The surface this nanobody covers is made mostly of loops, with a few strand residues and a helical aspartate among them. It belongs to a Zn-ribbon domain-containing OB-fold protein from Actinomycetes. Everything said here about binding comes from computed structure predictions, not from measurement.

The target sequence: MDPSPFSGGTMDLRDVPAPDLDDPLFQGYWAGTAKGKLILPRCSGCERMNWPPRAMCPHCRSLKFEWEEHRPSGTLFSWTVVGRATAPGYREVPYTVGIIALDDAPVRLMGTVVGVEPDDIAMDMPLSARFTKAGSSLEFTVVQWGPALSRPVSSI

The starting nanobody (VHH): EVQLVESGGGLVQTGGSLRLSCTASGSISSMIVMGWYRQVPGTQYELVAGIIKAGFIFYEDSVKGRFTISRDNAKNTLYLQMNSLKPEDTGMYYCAGLRAGSSRNSWGQGTQVTVSS

This is the structural model for those sequences.
């Protein structure tokens, strides 16, 4: 299993506290990141994506969801540069937190943006996910996003 | 926009080597990521190798250990050294890059690599 295409510029995440890995709303997601995959829930009733996960589909009220793999690629929708080390385990400042619009689904994910200086960041820039080990006593895998080359829409 | 021009393609026997070059009309020092794609006719483009400004490098599994990407900011050139070439490496190779502050990749016209058995 290969990691994301870009692994440079990672933060030290050993002190980041683990999420509730047993939370049934997120279980498929965390199981996916542990395998280097983006696994996201889709409503079985109306086939819409359910992110962030909710126990009942807000569109058709189904209680049934299917977890499916998505490509770890997207574009930067919005971001903020964090200048103070206030979040548990995120000690190195400054760092960037972004909202990433996935390429293959109408889903926006939050995650750190690494491998690019704040002054070089642009809206809609292509990004790819990397799957980075975090935690120490209870290890887990987070998604970080780095600069990428998107596939061309058409030949030149 | 920045123009990228590839060179160095050609016909080579299995086991041979080629070095592709990609020269930019503007400075590559502002390119936050650059890379090489390849396409075999009738297939999707495949990202072969990439390099980000911070020095991080990616290779597709099938070329790892055989291909080496590098950039030389002083010469304004991105390179792909291809060793131990196989017939399945045959295709059109494209240079691509993303400049700081841009949301769109720049692409070259491509250079043909043909590996004969």

Residues are numbered sequentially along each chain, not by an antibody scheme. At the start, the binder's CDR2 lies against the target's Pro5 to Gly8, all three CDRs meet the target's Asp120, and CDR3 runs past its Asp124 and Pro126. Framework residues join CDR1 and CDR3 in covering the target's Pro147 to Pro152. Each trial modifies the baseline, meaning the best design so far, and is compared with it.

Trial 1 makes two replacements, G35F and I52L. The binder's Gly35, in CDR1, only grazes target Leu149, while Ile52 in CDR2 rests on target Phe6. The pair is predicted to be severely damaging. No reliable binding pose emerges, so there are no new contacts to read. A ring may not fit where glycine had no side chain, but neither replacement is tested alone.

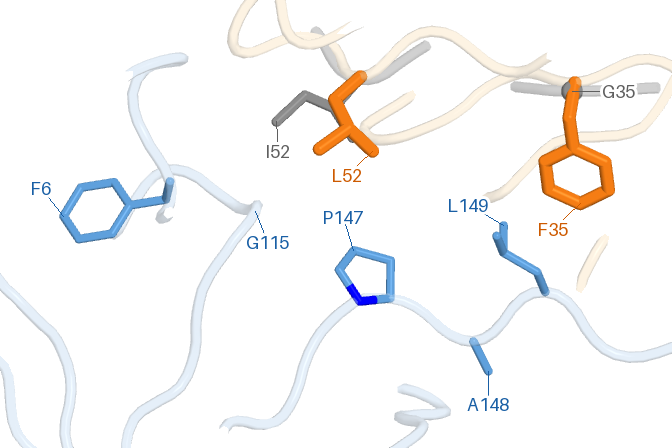
I52L and G35F are shown with target Phe6, Gly115 and Pro147 to Leu149, with old side chains gray, new ones orange and target residues blue. These views use one predicted model apiece and draw its polar contacts as dashes; the description keeps to bonds found in a majority of the models.

Trial 2 introduces S102Y in CDR3, where the serine lightly brushes target Ala122 and Met125. The replacement is predicted to be tolerated, with no gain, and the baseline stays. Tyrosine makes the same marginal contact, suggesting that its ring points largely away from the target.

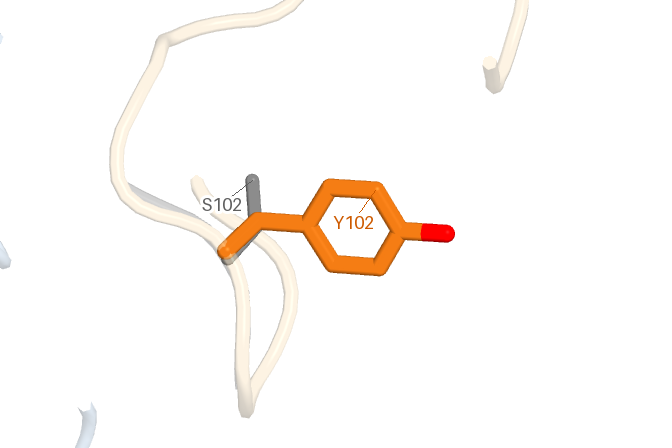
S102Y is shown with no target residue near enough to draw.

Trial 3 tries S102W on the same serine, at the fringe of target Ala122 and Met125. By the score it is level with the baseline, and it is not kept. Even tryptophan only skims those residues, so bulk here seems to find nothing to fill. Elsewhere, binder Phe56 picks up target Arg130, and binder Gln44 loses its hydrogen bond to target Arg151.

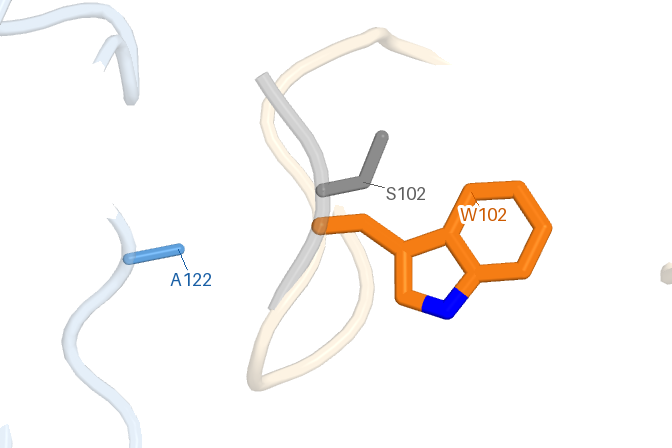
S102W is shown beside target Ala122.

Trial 4 combines M34V and G35L in CDR1, where both original residues have only faint contact with target Leu149. This design is expected to be a much weaker binder, and it cannot be placed on the target with confidence. As in trial 1, Gly35 has been enlarged, which hints at crowding. However, position 34 usually points into a nanobody's core, so its replacement could also matter.

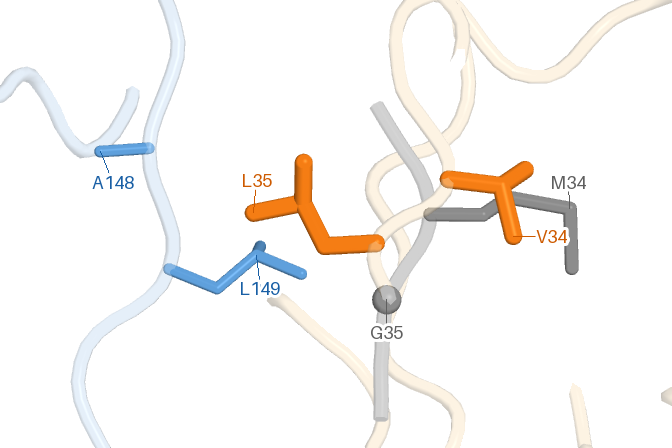
G35L and M34V are shown with target Ala148 and Leu149.

Trial 5 changes CDR3 with G101Y and N105K. The binder's Gly101 forms a main-chain hydrogen bond with the backbone of target Asp120. Its Asn105 lies against target Leu149 and hydrogen-bonds to both the backbone and side chain of target Ser150. The result is far inferior by the score, with no trustworthy pose. Both sites depend on close polar geometry, which either larger side chain could disturb.

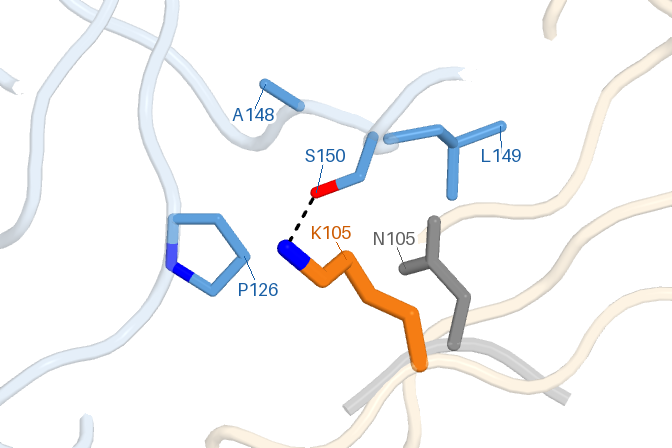
N105K is shown with target Pro126, Ala148, Leu149 and Ser150.

Trial 6 makes N105K alone, replacing the asparagine that meets target Leu149 and Ser150. It is predicted to be highly damaging, and again no dependable complex forms. Lysine is therefore enough to cause a large loss, and the effect of G101Y remains unknown. A compact amide can both donate and accept hydrogen bonds, a role that a long, charged lysine probably cannot fill.

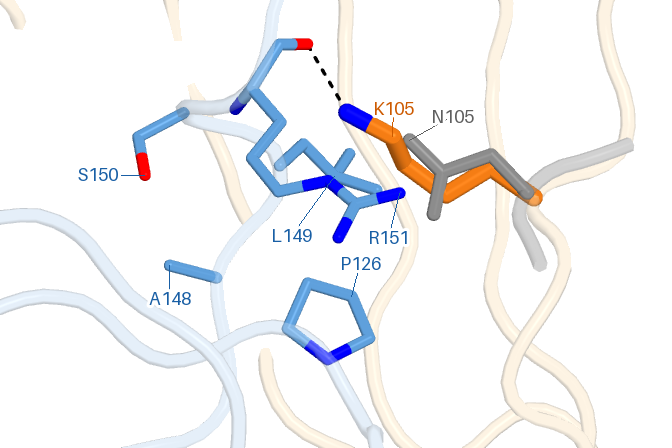
N105K is shown with target Pro126 and Ala148 to Arg151.

Trial 7 pairs L98Y with N105Y in CDR3. The binder's Leu98 sits on target Pro126, and its Asn105 on target Leu149 and Ser150. A far weaker binder is expected, and its placement is uncertain. Losing the asparagine is a plausible cause given trial 6, though a rigid ring at position 98 may also fit poorly.

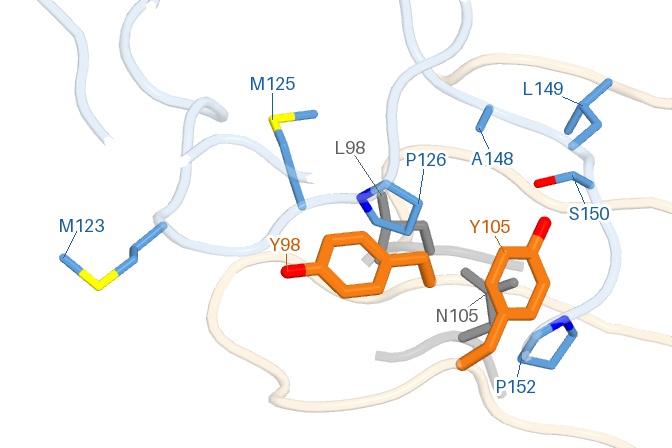
N105Y and L98Y are shown with target residues including Met125, Pro126, Leu149 and Ser150.

Trial 8 makes I57L at a CDR2 residue with no consistent target contact. The prediction is that it is tolerated, and the baseline is unchanged. Leucine just reaches target Pro5, and exchanging similar side chains at the rim apparently matters little.

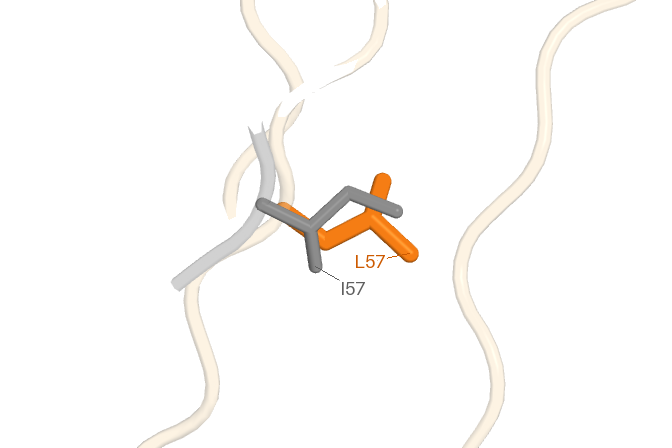
I57L is shown with no target residue close enough to appear.

Trial 9 brings S103N to CDR3, where the serine leans on target Asp124. It is predicted to be advantageous and becomes the baseline. Asparagine keeps that contact and adds a hydrogen bond to the backbone of target Met123. The likely reason for the gain is reach: the amide extends farther than a serine hydroxyl without bringing a charge next to the aspartate.

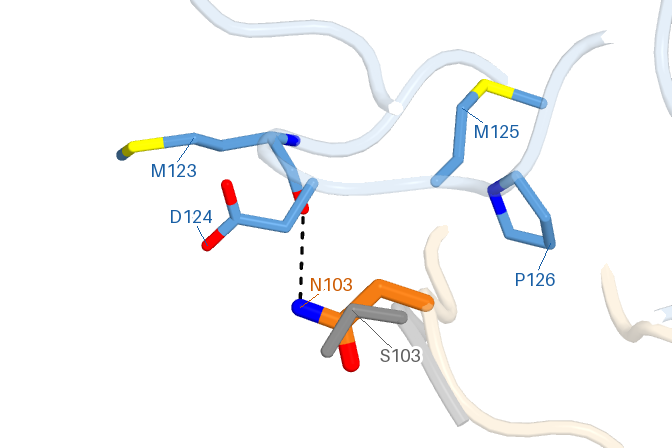
S103N is shown with target Met123, Asp124, Met125 and Pro126.

Trial 10 shortens two isoleucines through I32V and I52V. The binder's Ile32, in CDR1, contacts target Val116, Asp120 and Pro147, while its Ile52 now only skirts target Gly115, Arg130 and Pro147. The design is superior by the score, and both replacements carry forward. In this model Val32 keeps target Val116 and Asp120, and Val52 settles against target Pro147. Smaller branched side chains may let the surfaces nest better, although the credit cannot be divided between them.

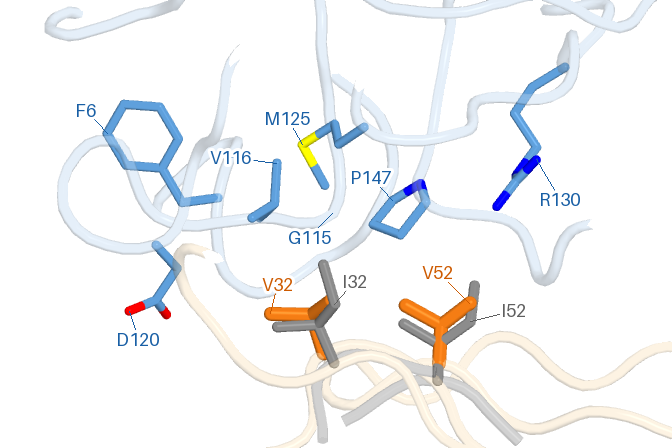
I32V and I52V are shown with target residues including Gly115, Val116, Asp120 and Pro147.

Trial 11 joins V33L to N103D. The binder's Val33, in CDR1, lies along target Pro147, Ala148 and Leu149, and its Asn103 bonds to the target's Met123 backbone beside Asp124. Together the replacements are predicted to be very damaging. Asp103 loses that bond and puts a negative charge near target Asp124, making repulsion a likely contributor. Leu33 keeps valine's partners, but the pose shifts and binder Tyr37 loses its hydrogen bond to the target's Ser150 backbone.

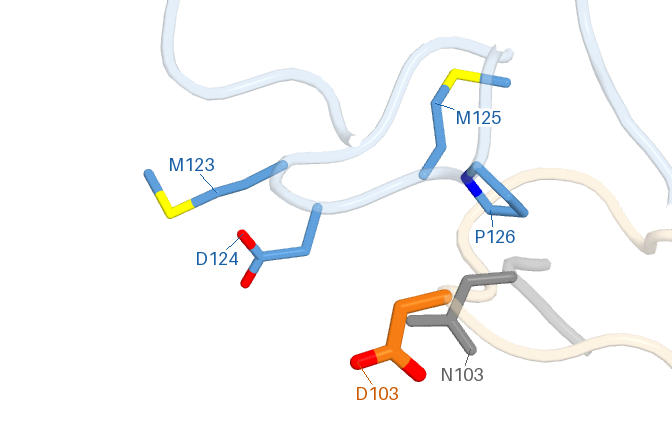
N103D is shown with target Met123 to Pro126.

Trial 12 puts V33A and N103P at the same sites, replacing the valine on target Pro147 to Leu149 and the asparagine on target Met123 and Asp124. The expectation is a much weaker binder. Ala33 reaches only target Leu149, and Pro103, which cannot donate a hydrogen bond, loses the link to target Met123. The backbone bond between binder Gly101 and target Asp120 also disappears, perhaps because proline reshapes the loop.

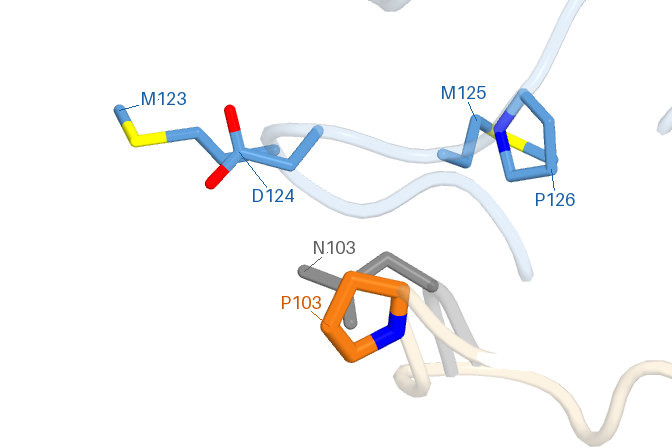
N103P is shown next to target Met123 to Pro126.

Trial 13 makes A54F in CDR2 and A96G in CDR3. The binder's Ala54 touches target Ser7, Gly8 and Gly115, and its Ala96 touches target Leu149. This design is expected to be a stronger binder and takes over as the baseline. Phe54 spans target Phe6, Ser7, Gly115 and Glu117, while Gly96 scarcely meets Leu149. Binder Tyr45 gains a backbone hydrogen bond to target Arg151 and binder Leu98 reaches target Met125, though the binder's Tyr37 and Asn105 each give up a bond to target Ser150. The ring bridging two target segments may explain the gain, but the room left by glycine could also help.

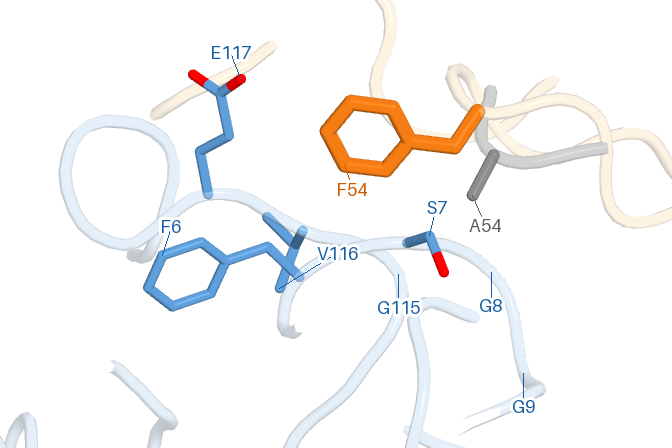
A54F is shown with target Phe6 to Gly9 and Gly115 to Glu117.

Trial 14 combines G35F, at the glycine grazing target Leu149, with N103V, at the asparagine that bonds to target Met123 and now contacts Asp124 and Met125. By the score it is greatly inferior. Val103 has no polar side chain to keep the hydrogen bond. Phe35 does press on target Leu149, but binder Asn105 loses its hold on that leucine and binder Val33 loses target Ala148. The ring may be gaining contact at its neighbours' expense.

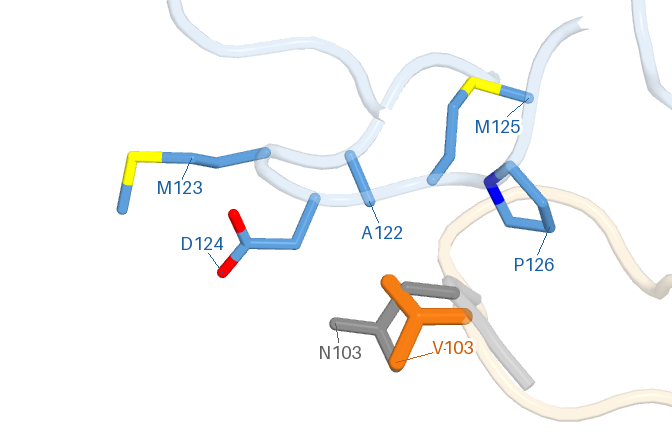
N103V is shown with target Ala122 to Pro126.

Trial 15 applies K53L and L98A. The binder's Lys53, in CDR2, forms a salt bridge with target Asp120, and its Leu98 covers target Met125 and Pro126. The combination is predicted to be severely damaging and yields no credible pose. Leucine cannot pair with a carboxylate and alanine offers little hydrophobic surface, so either loss could be responsible.

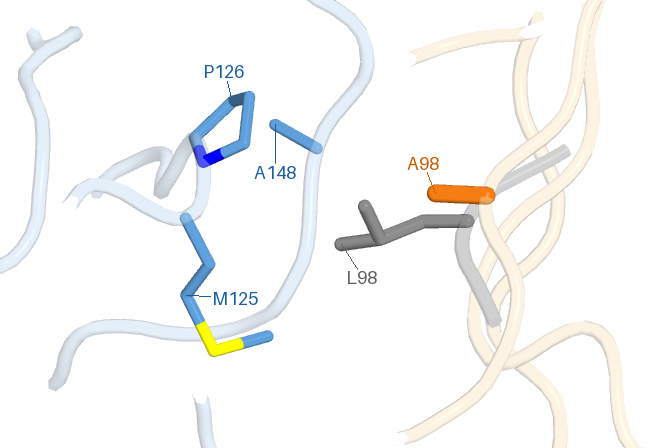
L98A is shown with target Met125, Pro126 and Ala148.

Trial 16 tests V33L by itself, at the valine lying along target Pro147 to Leu149. A weaker binder is expected. Leucine keeps the same partners and binder Trp107 gains target Ser150 and Arg151. However, binder Val32 loses target Pro147, which it touches in this baseline, and binder Tyr37 loses its contact with target Ser150 and its bond to the Arg151 backbone. The longer side chain probably nudges this segment out of register, and it may have contributed to the result of trial 11.

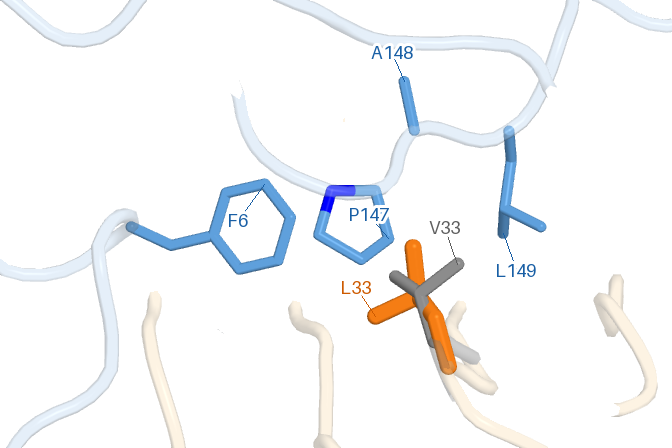
V33L is shown with target Phe6 and Pro147 to Leu149.

Trial 17 makes V52S in CDR2, where the valine currently rests on target Gly115. It is predicted to be tolerated without benefit, so valine stays. Serine only brushes target Arg130, binder Val32 loses target Val116 and Asp120, and binder Leu98 loses target Met125. The contacts do not explain why these losses cost so little.

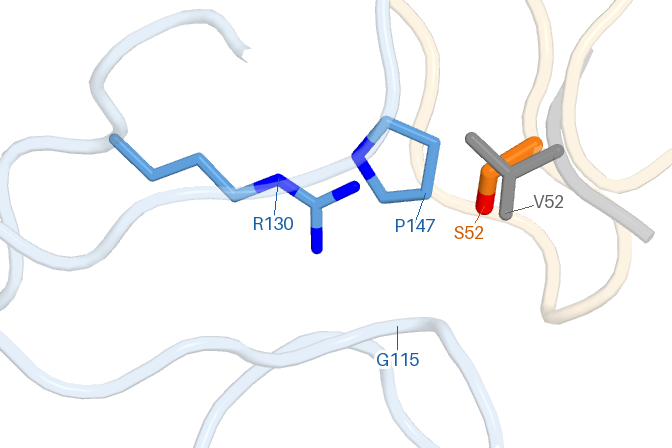
V52S is shown with target Gly115, Arg130 and Pro147.

The best design overall is the baseline from trial 13, which carries I32V, I52V, A54F, A96G and S103N. It is far superior to the start by the score, and its interface is predicted with moderate confidence.

Its sequence: EVQLVESGGGLVQTGGSLRLSCTASGSISSMVVMGWYRQVPGTQYELVAGIVKFGFIFYEDSVKGRFTISRDNAKNTLYLQMNSLKPEDTGMYYCGGLRAGSNRNSWGQGTQVTVSS

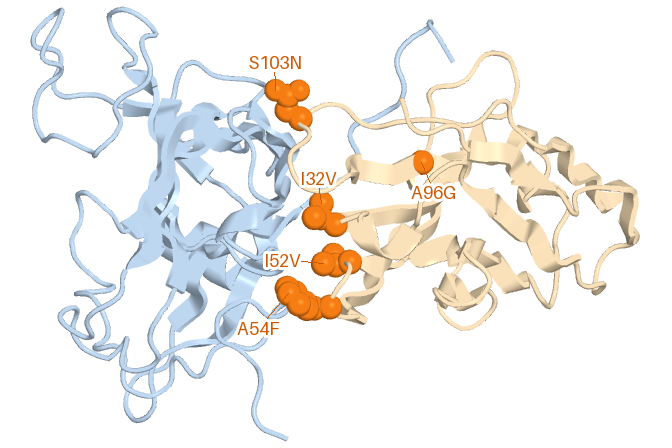
The whole final complex is shown with the target pale blue, the binder pale orange and the side chains that differ from the start as orange spheres.

The predictions favor a binder that fits closely around the target's Pro147 to Pro152. That means valine at binder position 33, glycine at 35 and asparagine at 105, backed by the framework aromatics Tyr37, Tyr45 and Trp107, which no trial varies. Along the target's Asp120 to Pro126, the favored binder keeps the Lys53 salt bridge, the Gly101 backbone bond and the hydrophobic Leu98, although these are only ever replaced in pairs. The clearest single gain is a neutral amide at 103 that reaches the target's Met123 backbone. Valines at binder positions 32 and 52 are favored together, as is phenylalanine at 54 with glycine at 96.

On the binder, the predictions argue against leucine at 33 and lysine at 105. Less directly, from paired replacements, they disfavor bulk at 35, alanine at 33, tyrosine at 105, and aspartate, proline or valine at 103. Positions 57 and 102 accept the replacements tried, as 52 accepts serine, but with no predicted gain.